The binder covers a patch of strands, flanked by helices and loops, on large ribosomal subunit protein bL17 from Pelobacter propionicus. The surface mixes hydrophobic side chains with charges of both signs.

Target sequence: MRHLKSGRRLGRKTSHREAMFRNMVTSLFAHEKITTTDAKAKEIRSVAEKMITLGKRGDLHSTRIAAAFIREKSVVTKLFSTIAPRYKERAGGYTRIIKVGSRNGDAAPMSIIELVEEEFTPKASRA

Starting antibody Fv: VH: QVQLVQSGAEVKKPGASVKVSCKASGYTFTDYSINWVRQAPRQGLEWMGMIYPGSGYTRYAQKFKDRVTMTRDTSTSTVYMELSSLRSEDTAVYYCARDLFPDRGVPIFDYWGQGTLVTVSS VL: DIVMTQTPLSLSVTPGQPASISCRSSESLSTVGIVAELYWYLHKPGQPPQLLIYLVSYRASGVPDRFSGSGSGTDFTLKISRVEAEDVGVYYCMQSLKRTATFGGGTKVEIK

This is the structural model for those sequences.
């Protein structure tokens, strides 16, 4: 009987954790910042920066990879048309993590993860 | 010690513009965003927008985006909020407020100026 | 814009008694794994507003632990375990989910 219980619990925990990370990355691109634990922020940072690198490539293959992970079509569009172009001249460091400390009586330290927002200078506005 | 000192009260006629200043001291001016919040008589608080002095990046509330301009002068550690085409409903106390955390993070207003009363009357 | 609705509009509280203020957003401010960008401010007459609580439940520097915040999704609560005379003023919730901020309408707290 132990055999049946452990297999199902592990599968559900793994699926739930992966779904949470996909939702978190989707929200990060939708709102350009989120607040979570330090551990979760660090875990999703590399995925988020990888997605931005895909957006910088901009080809069909990259769009399909990003769309397979990101939950919302409008967020994929935002990643490729708005977010990734901001970082065209940047080789990394698209996100930052700001520590906000622990709650009273809460053991998990908290952080804000946000997209580094640089001012764009579109060619038309440089006159 | 972080301090935000605003310019004095102003009386304006409808259709004019007002420019309120907020001078910062006690921290690295270019590292933290400054927000503007107002309160009309018998009304609640209303966020107007923000400026990040490090780059001059601004973001405005939709209600004000056609009438508000925020600028900064890094040599005097001062931000400015200019509101144009004034109406009587723009009569309010205007506050500047600094974010708790550096950069353009979340708008957590831990430090506030003393407020500037702007009165719009004919 | 996200609309923030506070209840009640006013409270009259006997000193030493608890108070509770509710704030509801027109759309969810959080999901699993994400803390809502929800804040509480106190505005006393003749003073600028002051930060009480940020990110739902974090007390700002110098704020007594009789103040506590909680909530998720669309529903948030500020509690004062024992109201004191210095707690009088108008309490505002605020959100910043979409990099723009909106305040609730305010809750006036008075001492009986």
């Amino acid at each position: 009987m132990r055999h049946l219980k452990s297999g199902r619990r592990l599968g559900r925990k793994t699926s739930h954790r992966e779904a949470m990370f996909r939702n978190m990355v989707t929200s990060l691109f939708a709102h350009e910042k989120i607040t979570t634990t330090d551990a979760k922020a660090k875990e999703i940072r590399s995925v988020a920066e990888k997605m931005i690198t895909l957006g910088k490539r901009g080809d069909l293959h990259s769009t399909r990879i990003a769309a397979a992970f990101i939950r919302e079509k409008s967020v994929v569009t935002k990643l490729f048309s708005t977010i990734a172009p901001r970082y065209k001249e940047r080789a990394g460091g698209y996100t930052r993590i700001i520590k906000v400390g622990s709650r009273n009586g809460d053991a998990a330290p908290m952080s804000i993860i946000e997209l580094v927002e640089e001012e764009f200078t579109p060619k038309a506005s440089r006159a | 010690q972080v301090q935000l000192v605003q310019s004095g009260a102003e009386v304006k006629k409808p259709g004019a513009s007002v420019k309120v200043s907020c001078k910062a001291s006690g921290y690295t001016f270019t590292d933290y965003s400054i927000n503007w919040v107002r309160q009309a008589p018998r009304q609640g608080l209303e966020w107007m927008g923000m400026i990040y002095p490090g780059s001059g990046y601004t973001r405005y509330a939709q209600k004000f985006k056609d009438r508000v301009t925020m600028t900064r002068d890094t040599s005097t550690s001062t931000v400015y909020m200019e509101l144009s085409s004034l109406r009587s409903e723009d009569t309010a106390v205007y506050y500047c407020a600094r974010d708790l955390f550096p950069d353009r993070g979340v708008p957590i207003f831990d430090y506030w100026g003393q407020g500037t009363l702007v009165t719009v009357s004919s | 814009d996200i609309v923030m609705t506070q209840t009640p509009l006013s409270l009259s509280v006997t000193p030493g008694q608890p108070a509770s203020i509710s704030c509801r957003s027109s759309e969810s401010l959080s999901t699993v794994g994400i803390v809502a960008e929800l804040y509480w401010y106190l505005h006393k007459p003749g003073q600028p507003p002051q930060l009480l609580i940020y990110l739902v439940s974090y007390r700002a520097s110098g704020v007594p632990d009789r103040f506590s915040g909680s909530g998720s999704g669309t529903d948030f609560t500020l509690k004062i375990s024992r109201v004191e005379a210095e707690d009088v003023g108008v309490y505002y919730c605020m959100q910043s989910l979409k990099r723009t901020a909106t305040f609730g309408g305010g809750t006036k707290v008075e001492i009986k």

Binder residues are marked HC (heavy chain) or LC (light chain) and numbered sequentially along each chain; unmarked residues belong to the target. None of these binders was made or assayed, so every structure and outcome is a prediction. Each round is compared with the parent sequence, the best design so far, and only helpful rounds carry forward.

## Round 1

What does LC E37H do?

Prediction: The swap is very harmful. The glutamate forms a salt bridge with K33, whereas histidine leaves no reliably modelled complex. The negative charge probably helps anchor the binder.

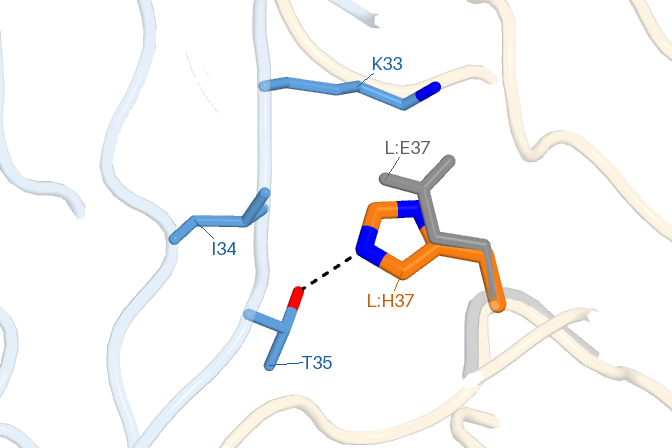
LC E37H near K33 and T35, with the old side chain gray, the new one orange and target residues blue. Each close-up shows one of several predicted models, with close polar atoms joined by dashes; the discussion ignores those that don't recur across predictions.

## Round 2

How does LC Y58Q fare?

Prediction: It is helpful and joins the parent sequence. Tyrosine lies against V100, S102, R103 and M110 and hydrogen-bonds to the G101 backbone. Glutamine stays against R103 and bonds to the backbones of S102 and N104. Its flexible amide may suit these exposed peptide groups well enough to repay the lost packing.

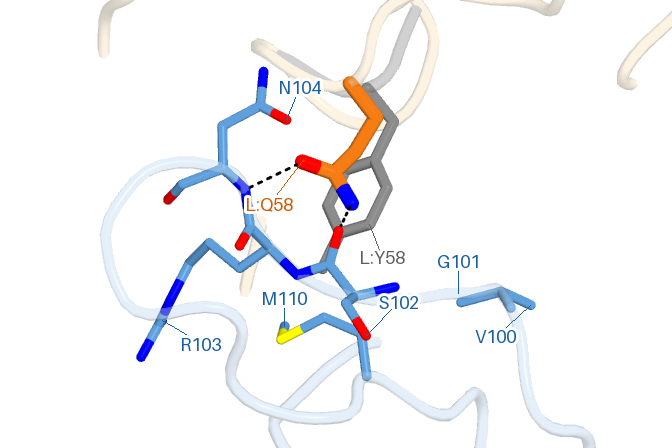
LC Y58Q beside S102, R103 and N104.

## Round 3

What follows from LC R99N?

Prediction: This is harmless, with no real gain. Arginine's salt bridges to E114 and E117 give way to a hydrogen bond with the H31 backbone. New contacts elsewhere, including HC F101 against I98, may compensate.

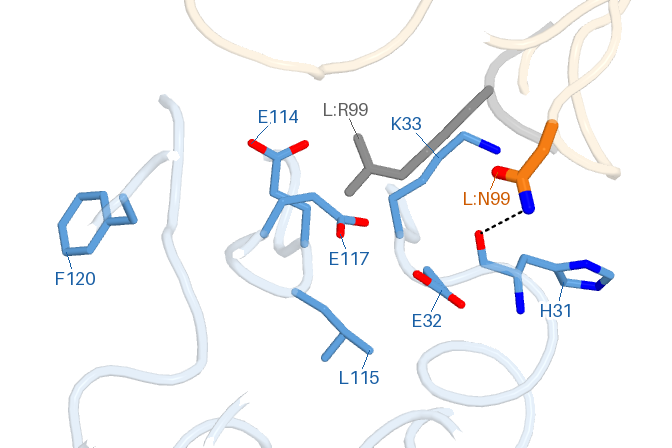
LC R99N near H31, E114 and E117.

## Round 4

How about HC Y57G + HC R104S + LC E37Q?

Prediction: Together they are harmful. HC 57 largely lets go of E119 and F120, as HC 104 does of I98 and I112. LC Q37 holds K33 by a hydrogen bond instead of a salt bridge. Lost packing and lost charge could both contribute.

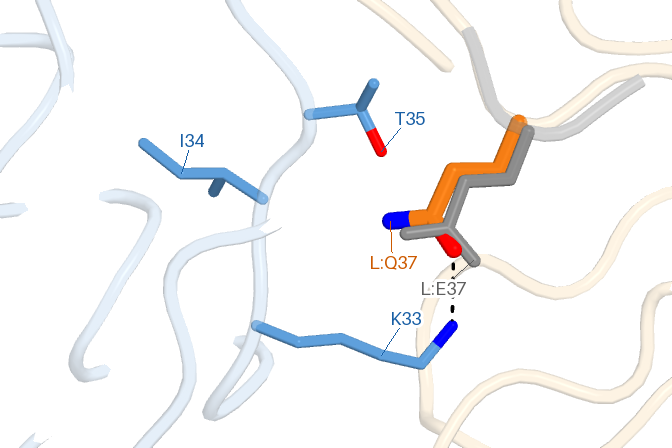
LC E37Q beside K33 and T35.

## Round 5

What if HC G54I adds a side chain?

Prediction: The addition is harmful. Glycine has no lasting contact, while isoleucine reaches F120, P122 and R126 near the target's C-terminus. Meanwhile HC V106 leaves K33 and LC S57 loses its bond to N104, so reaching outward may disturb the main site.

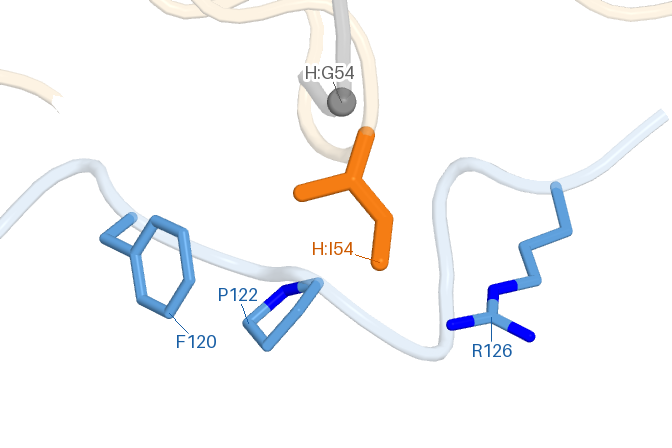
HC G54I with F120, P122 and R126.

## Round 6

What comes of HC D103G + LC V35T + LC K98R?

Prediction: The trio is slightly helpful, and all three are kept. HC 103 gives up faint contact with R96 and I98, and LC 98 loosens against H31. LC T35, shaped much like valine, preserves the backbone bond to target T35 and the packing against M110. No single swap can be credited.

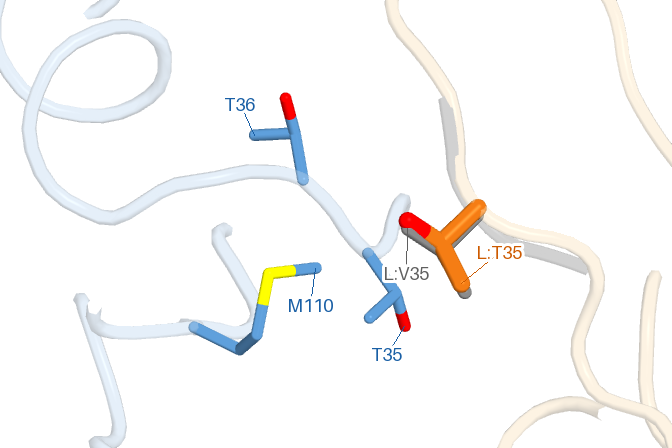
LC V35T against target T35, T36 and M110.

## Round 7

Does LC T100P matter?

Prediction: It proves harmful. Neither residue steadily touches the target, but neighboring LC R99 trades its bond to the E32 backbone for a salt bridge, and bonds to S102 and N104 disappear. Proline's rigid backbone may reshape the binder's loop.

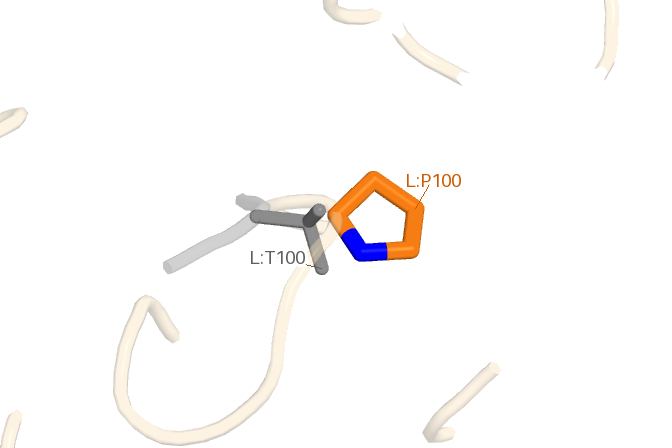
LC T100P, with no target residue close enough to draw.

## Round 8

Where does HC Y57R + HC G105Y + LC S96E lead?

Prediction: The combination is harmful. HC R57 replaces a hydrogen bond to E117 with salt bridges to E117 and E118, HC Y105 bonds to E117, and LC E96 pairs with K33. The binder also shifts, which may cost more than the matched charges return.

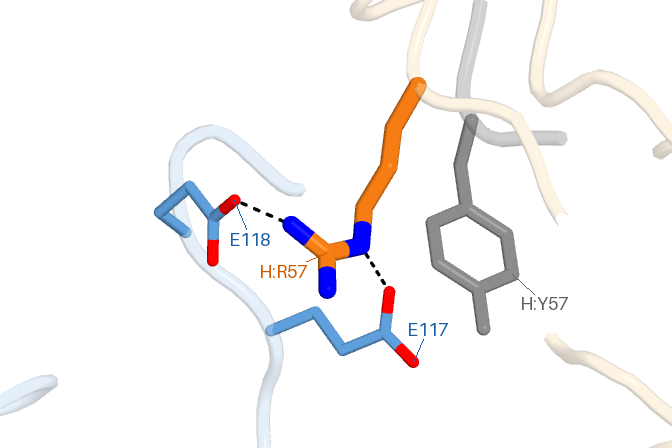
HC Y57R beside E117 and E118.

## Round 9

What does HC R104S do alone?

Prediction: Alone, it is harmful. Serine removes a positive charge near R96 and hydrogen-bonds to R96 and E114, which looks attractive. The cost may lie elsewhere, as LC Q58 loses its bond to S102 and LC L97 its bond to K33.

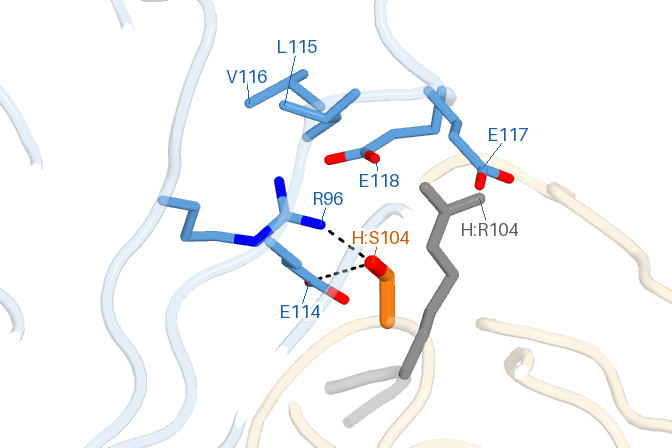
HC R104S near R96 and E114.

## Round 10

How does HC R59K + HC R104N + LC G33L turn out?

Prediction: This set is severely harmful. In the parent sequence, HC R59 pairs with E117, HC R104 sits near R96, and the LC G33 backbone bonds to T36. The variant cannot be placed with confidence, leaving the cause unresolved.

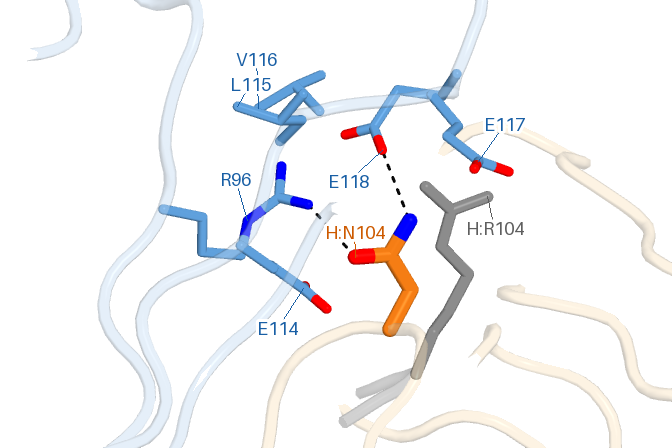
HC R104N near R96, E114 and E117.

## Round 11

And HC R104S + LC T35V + LC Q58F?

Prediction: The set is harmless but brings no advance. HC S104 bonds to E114, LC V35 keeps the backbone pairing, and LC F58 exchanges hydrogen bonds for packing against V100, G101 and M110. Since HC R104S alone is harmful, its companions may offset it.

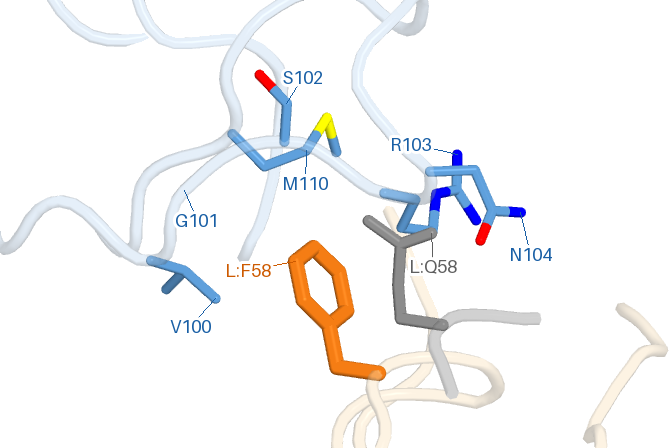
LC Q58F among V100, G101, R103 and M110.

## Round 12

What happens when LC G33D introduces a charge?

Prediction: The effect is neutral. Aspartate retains glycine's backbone bond to T36, touches M20 and M24, and forms a salt bridge with K40. However, LC V32 comes away from M20, perhaps cancelling the gain.

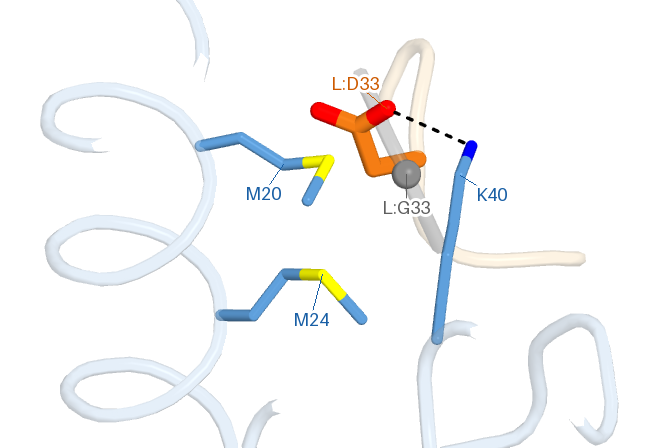
LC G33D with M20, M24 and K40.

## Round 13

What does LC T35N change?

Prediction: It is highly harmful. Threonine pairs backbone to backbone with target T35, but asparagine yields no dependable binding geometry. Its short amide tends to compete for nearby backbone bonds and may upset this strand-like pairing.

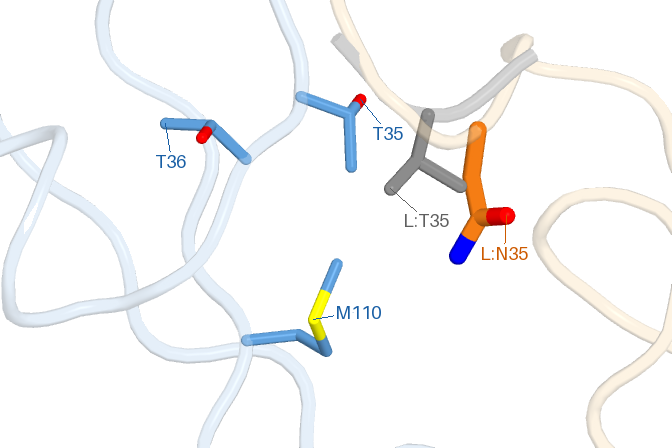
LC T35N near target T35, T36 and M110.

## Round 14

How does the design take LC R98H?

Prediction: Histidine is harmful here. It rests against and hydrogen-bonds to H31, which arginine only grazes. Yet HC Y57 loses its packing against E117 and LC Q58 its bond to S102, possibly outweighing that local gain.

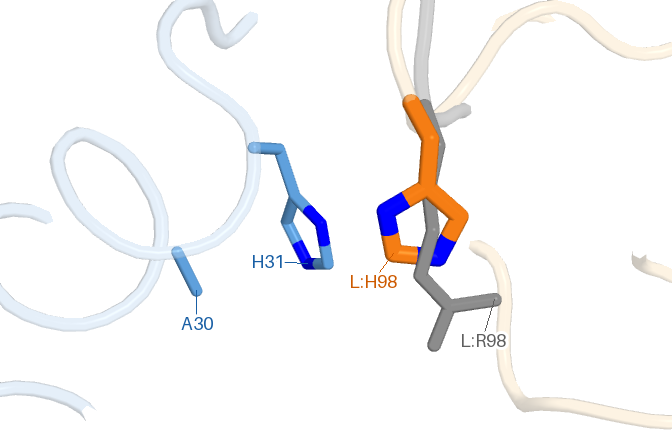
LC R98H beside A30 and H31.

## Round 15

What is the effect of HC F101W + HC R104N + LC T35Q?

Prediction: These swaps are harmless, leaving the design about level. HC W101 adds I112 to the existing V100 contact, and HC N104 meets E117 while removing the charge near R96. LC Q35 preserves the backbone bond to target T35, so a longer amide can fit there, at least in this company.

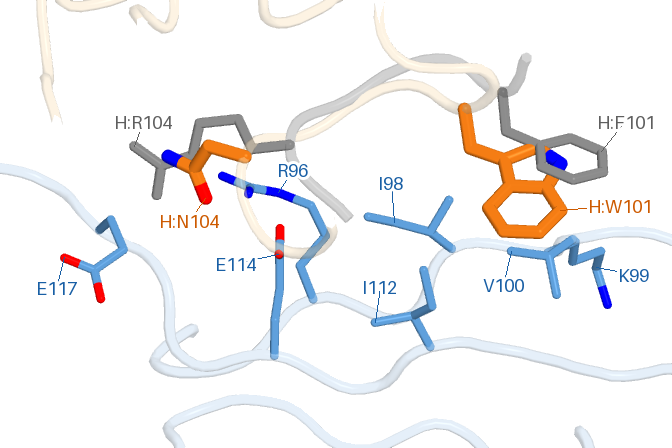
HC R104N and HC F101W near R96, V100, I112 and E117.

## Round 16

What about the smaller side chain of HC F101V?

Prediction: Shrinking it is harmful. Valine still touches V100 and adds I98, but contacts with E117 and N104 are lost elsewhere. A broad aromatic ring may seat the binder better on this hydrophobic patch.

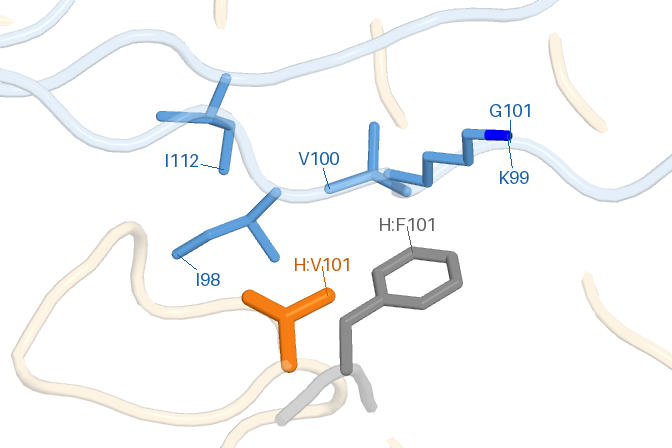
HC F101V against I98 and V100.

## Round 17

How does HC Y57G behave by itself?

Prediction: It is harmless, though no improvement. Tyrosine's hydrogen bond and packing with E117 vanish, while HC Y52 and HC S55 settle against F120. Those neighbors may make up for the missing ring.

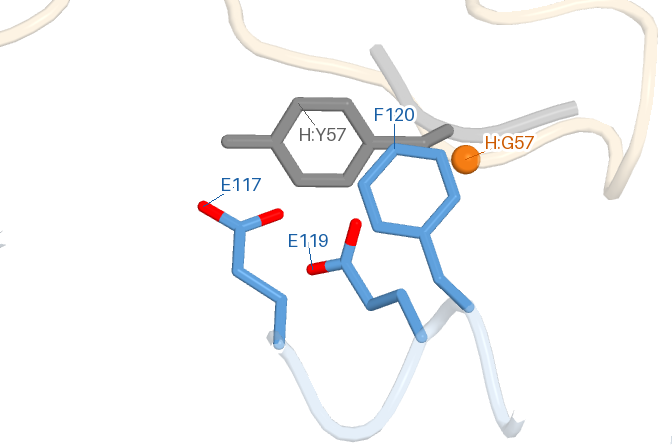
HC Y57G near E117, E119 and F120.

## Round 18

Does HC V106L make a difference?

Prediction: Hardly any; the swap is harmless. Leucine keeps valine's contact with I112 and extends to K33. LC E37 loses its hydrogen bond to target T35, so gains and losses may balance.

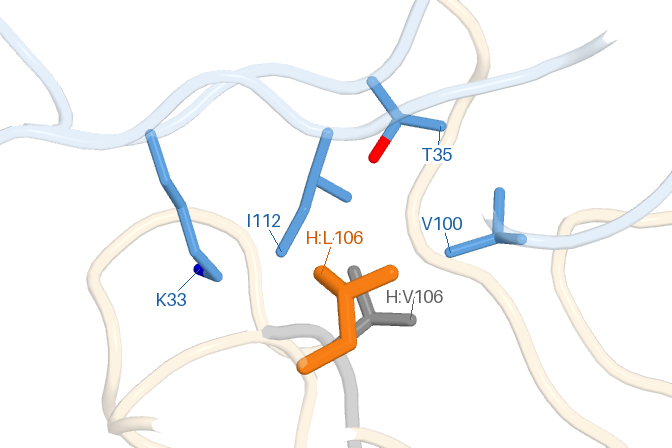
HC V106L beside K33 and I112.

## Round 19

What results from LC L97N?

Prediction: The swap is helpful and enters the parent sequence. Leucine lies against H31 and bonds through its backbone to K33, whereas asparagine only brushes K33. Neighboring LC R98 now hydrogen-bonds to H31, perhaps because it has more room.

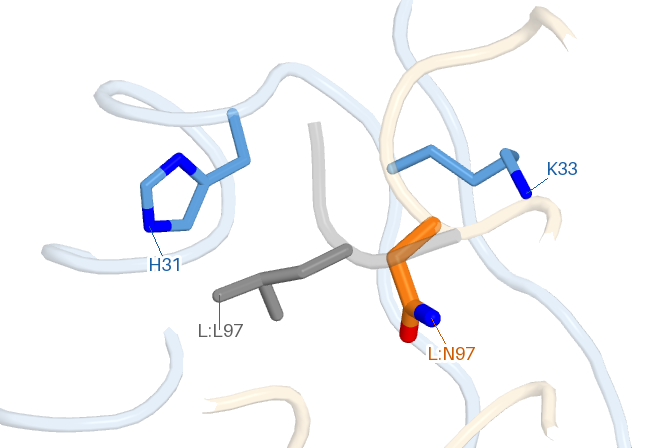
LC L97N near H31 and K33.

## What the target wants

The best design carries HC D103G + LC V35T + LC Y58Q + LC L97N + LC K98R. It is predicted to be far better than the start, with a confidently modelled interface.

Final sequence: VH: QVQLVQSGAEVKKPGASVKVSCKASGYTFTDYSINWVRQAPRQGLEWMGMIYPGSGYTRYAQKFKDRVTMTRDTSTSTVYMELSSLRSEDTAVYYCARDLFPGRGVPIFDYWGQGTLVTVSS VL: DIVMTQTPLSLSVTPGQPASISCRSSESLSTVGITAELYWYLHKPGQPPQLLIYLVSQRASGVPDRFSGSGSGTDFTLKISRVEAEDVGVYYCMQSNRRTATFGGGTKVEIK

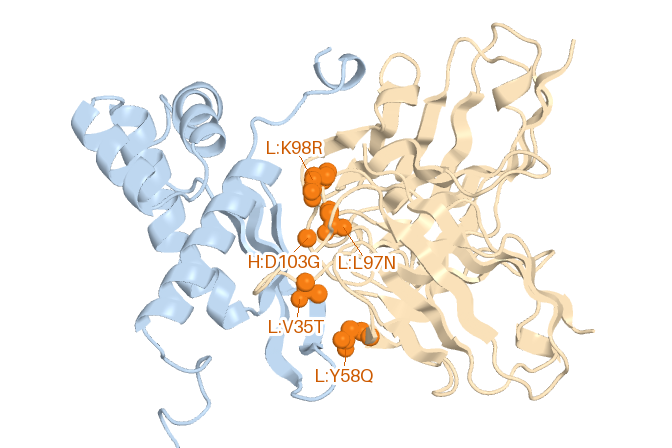
The final complex, with the target pale blue, the binder pale orange and side chains that differ from the start as orange spheres.

The predictions favor a light chain fastened to the target strand from K33 to T36. That calls for glutamate at LC 37 opposite K33, and a residue at LC 35 that preserves backbone pairing, such as threonine or valine. On either side they favor glutamine at LC 58, by R103 and N104, and asparagine at LC 97 with LC R98 reaching H31.

Hydrophobic contacts complete the modelled site: an aromatic ring at HC 101 over V100, valine or leucine at HC 106 against I112, and LC V32 and LC I34 against M20 and M24. HC R59 and LC R99 meet the acidic E117, although LC R99, like HC Y57, appears replaceable.

The predictions argue against histidine at LC 37 or LC 98, asparagine at LC 35, proline at LC 100, isoleucine at HC 54, valine at HC 101 and serine alone at HC 104. Extra salt bridges or contacts near the target's C-terminus bring no dependable predicted gain, so weigh each new contact against what it displaces.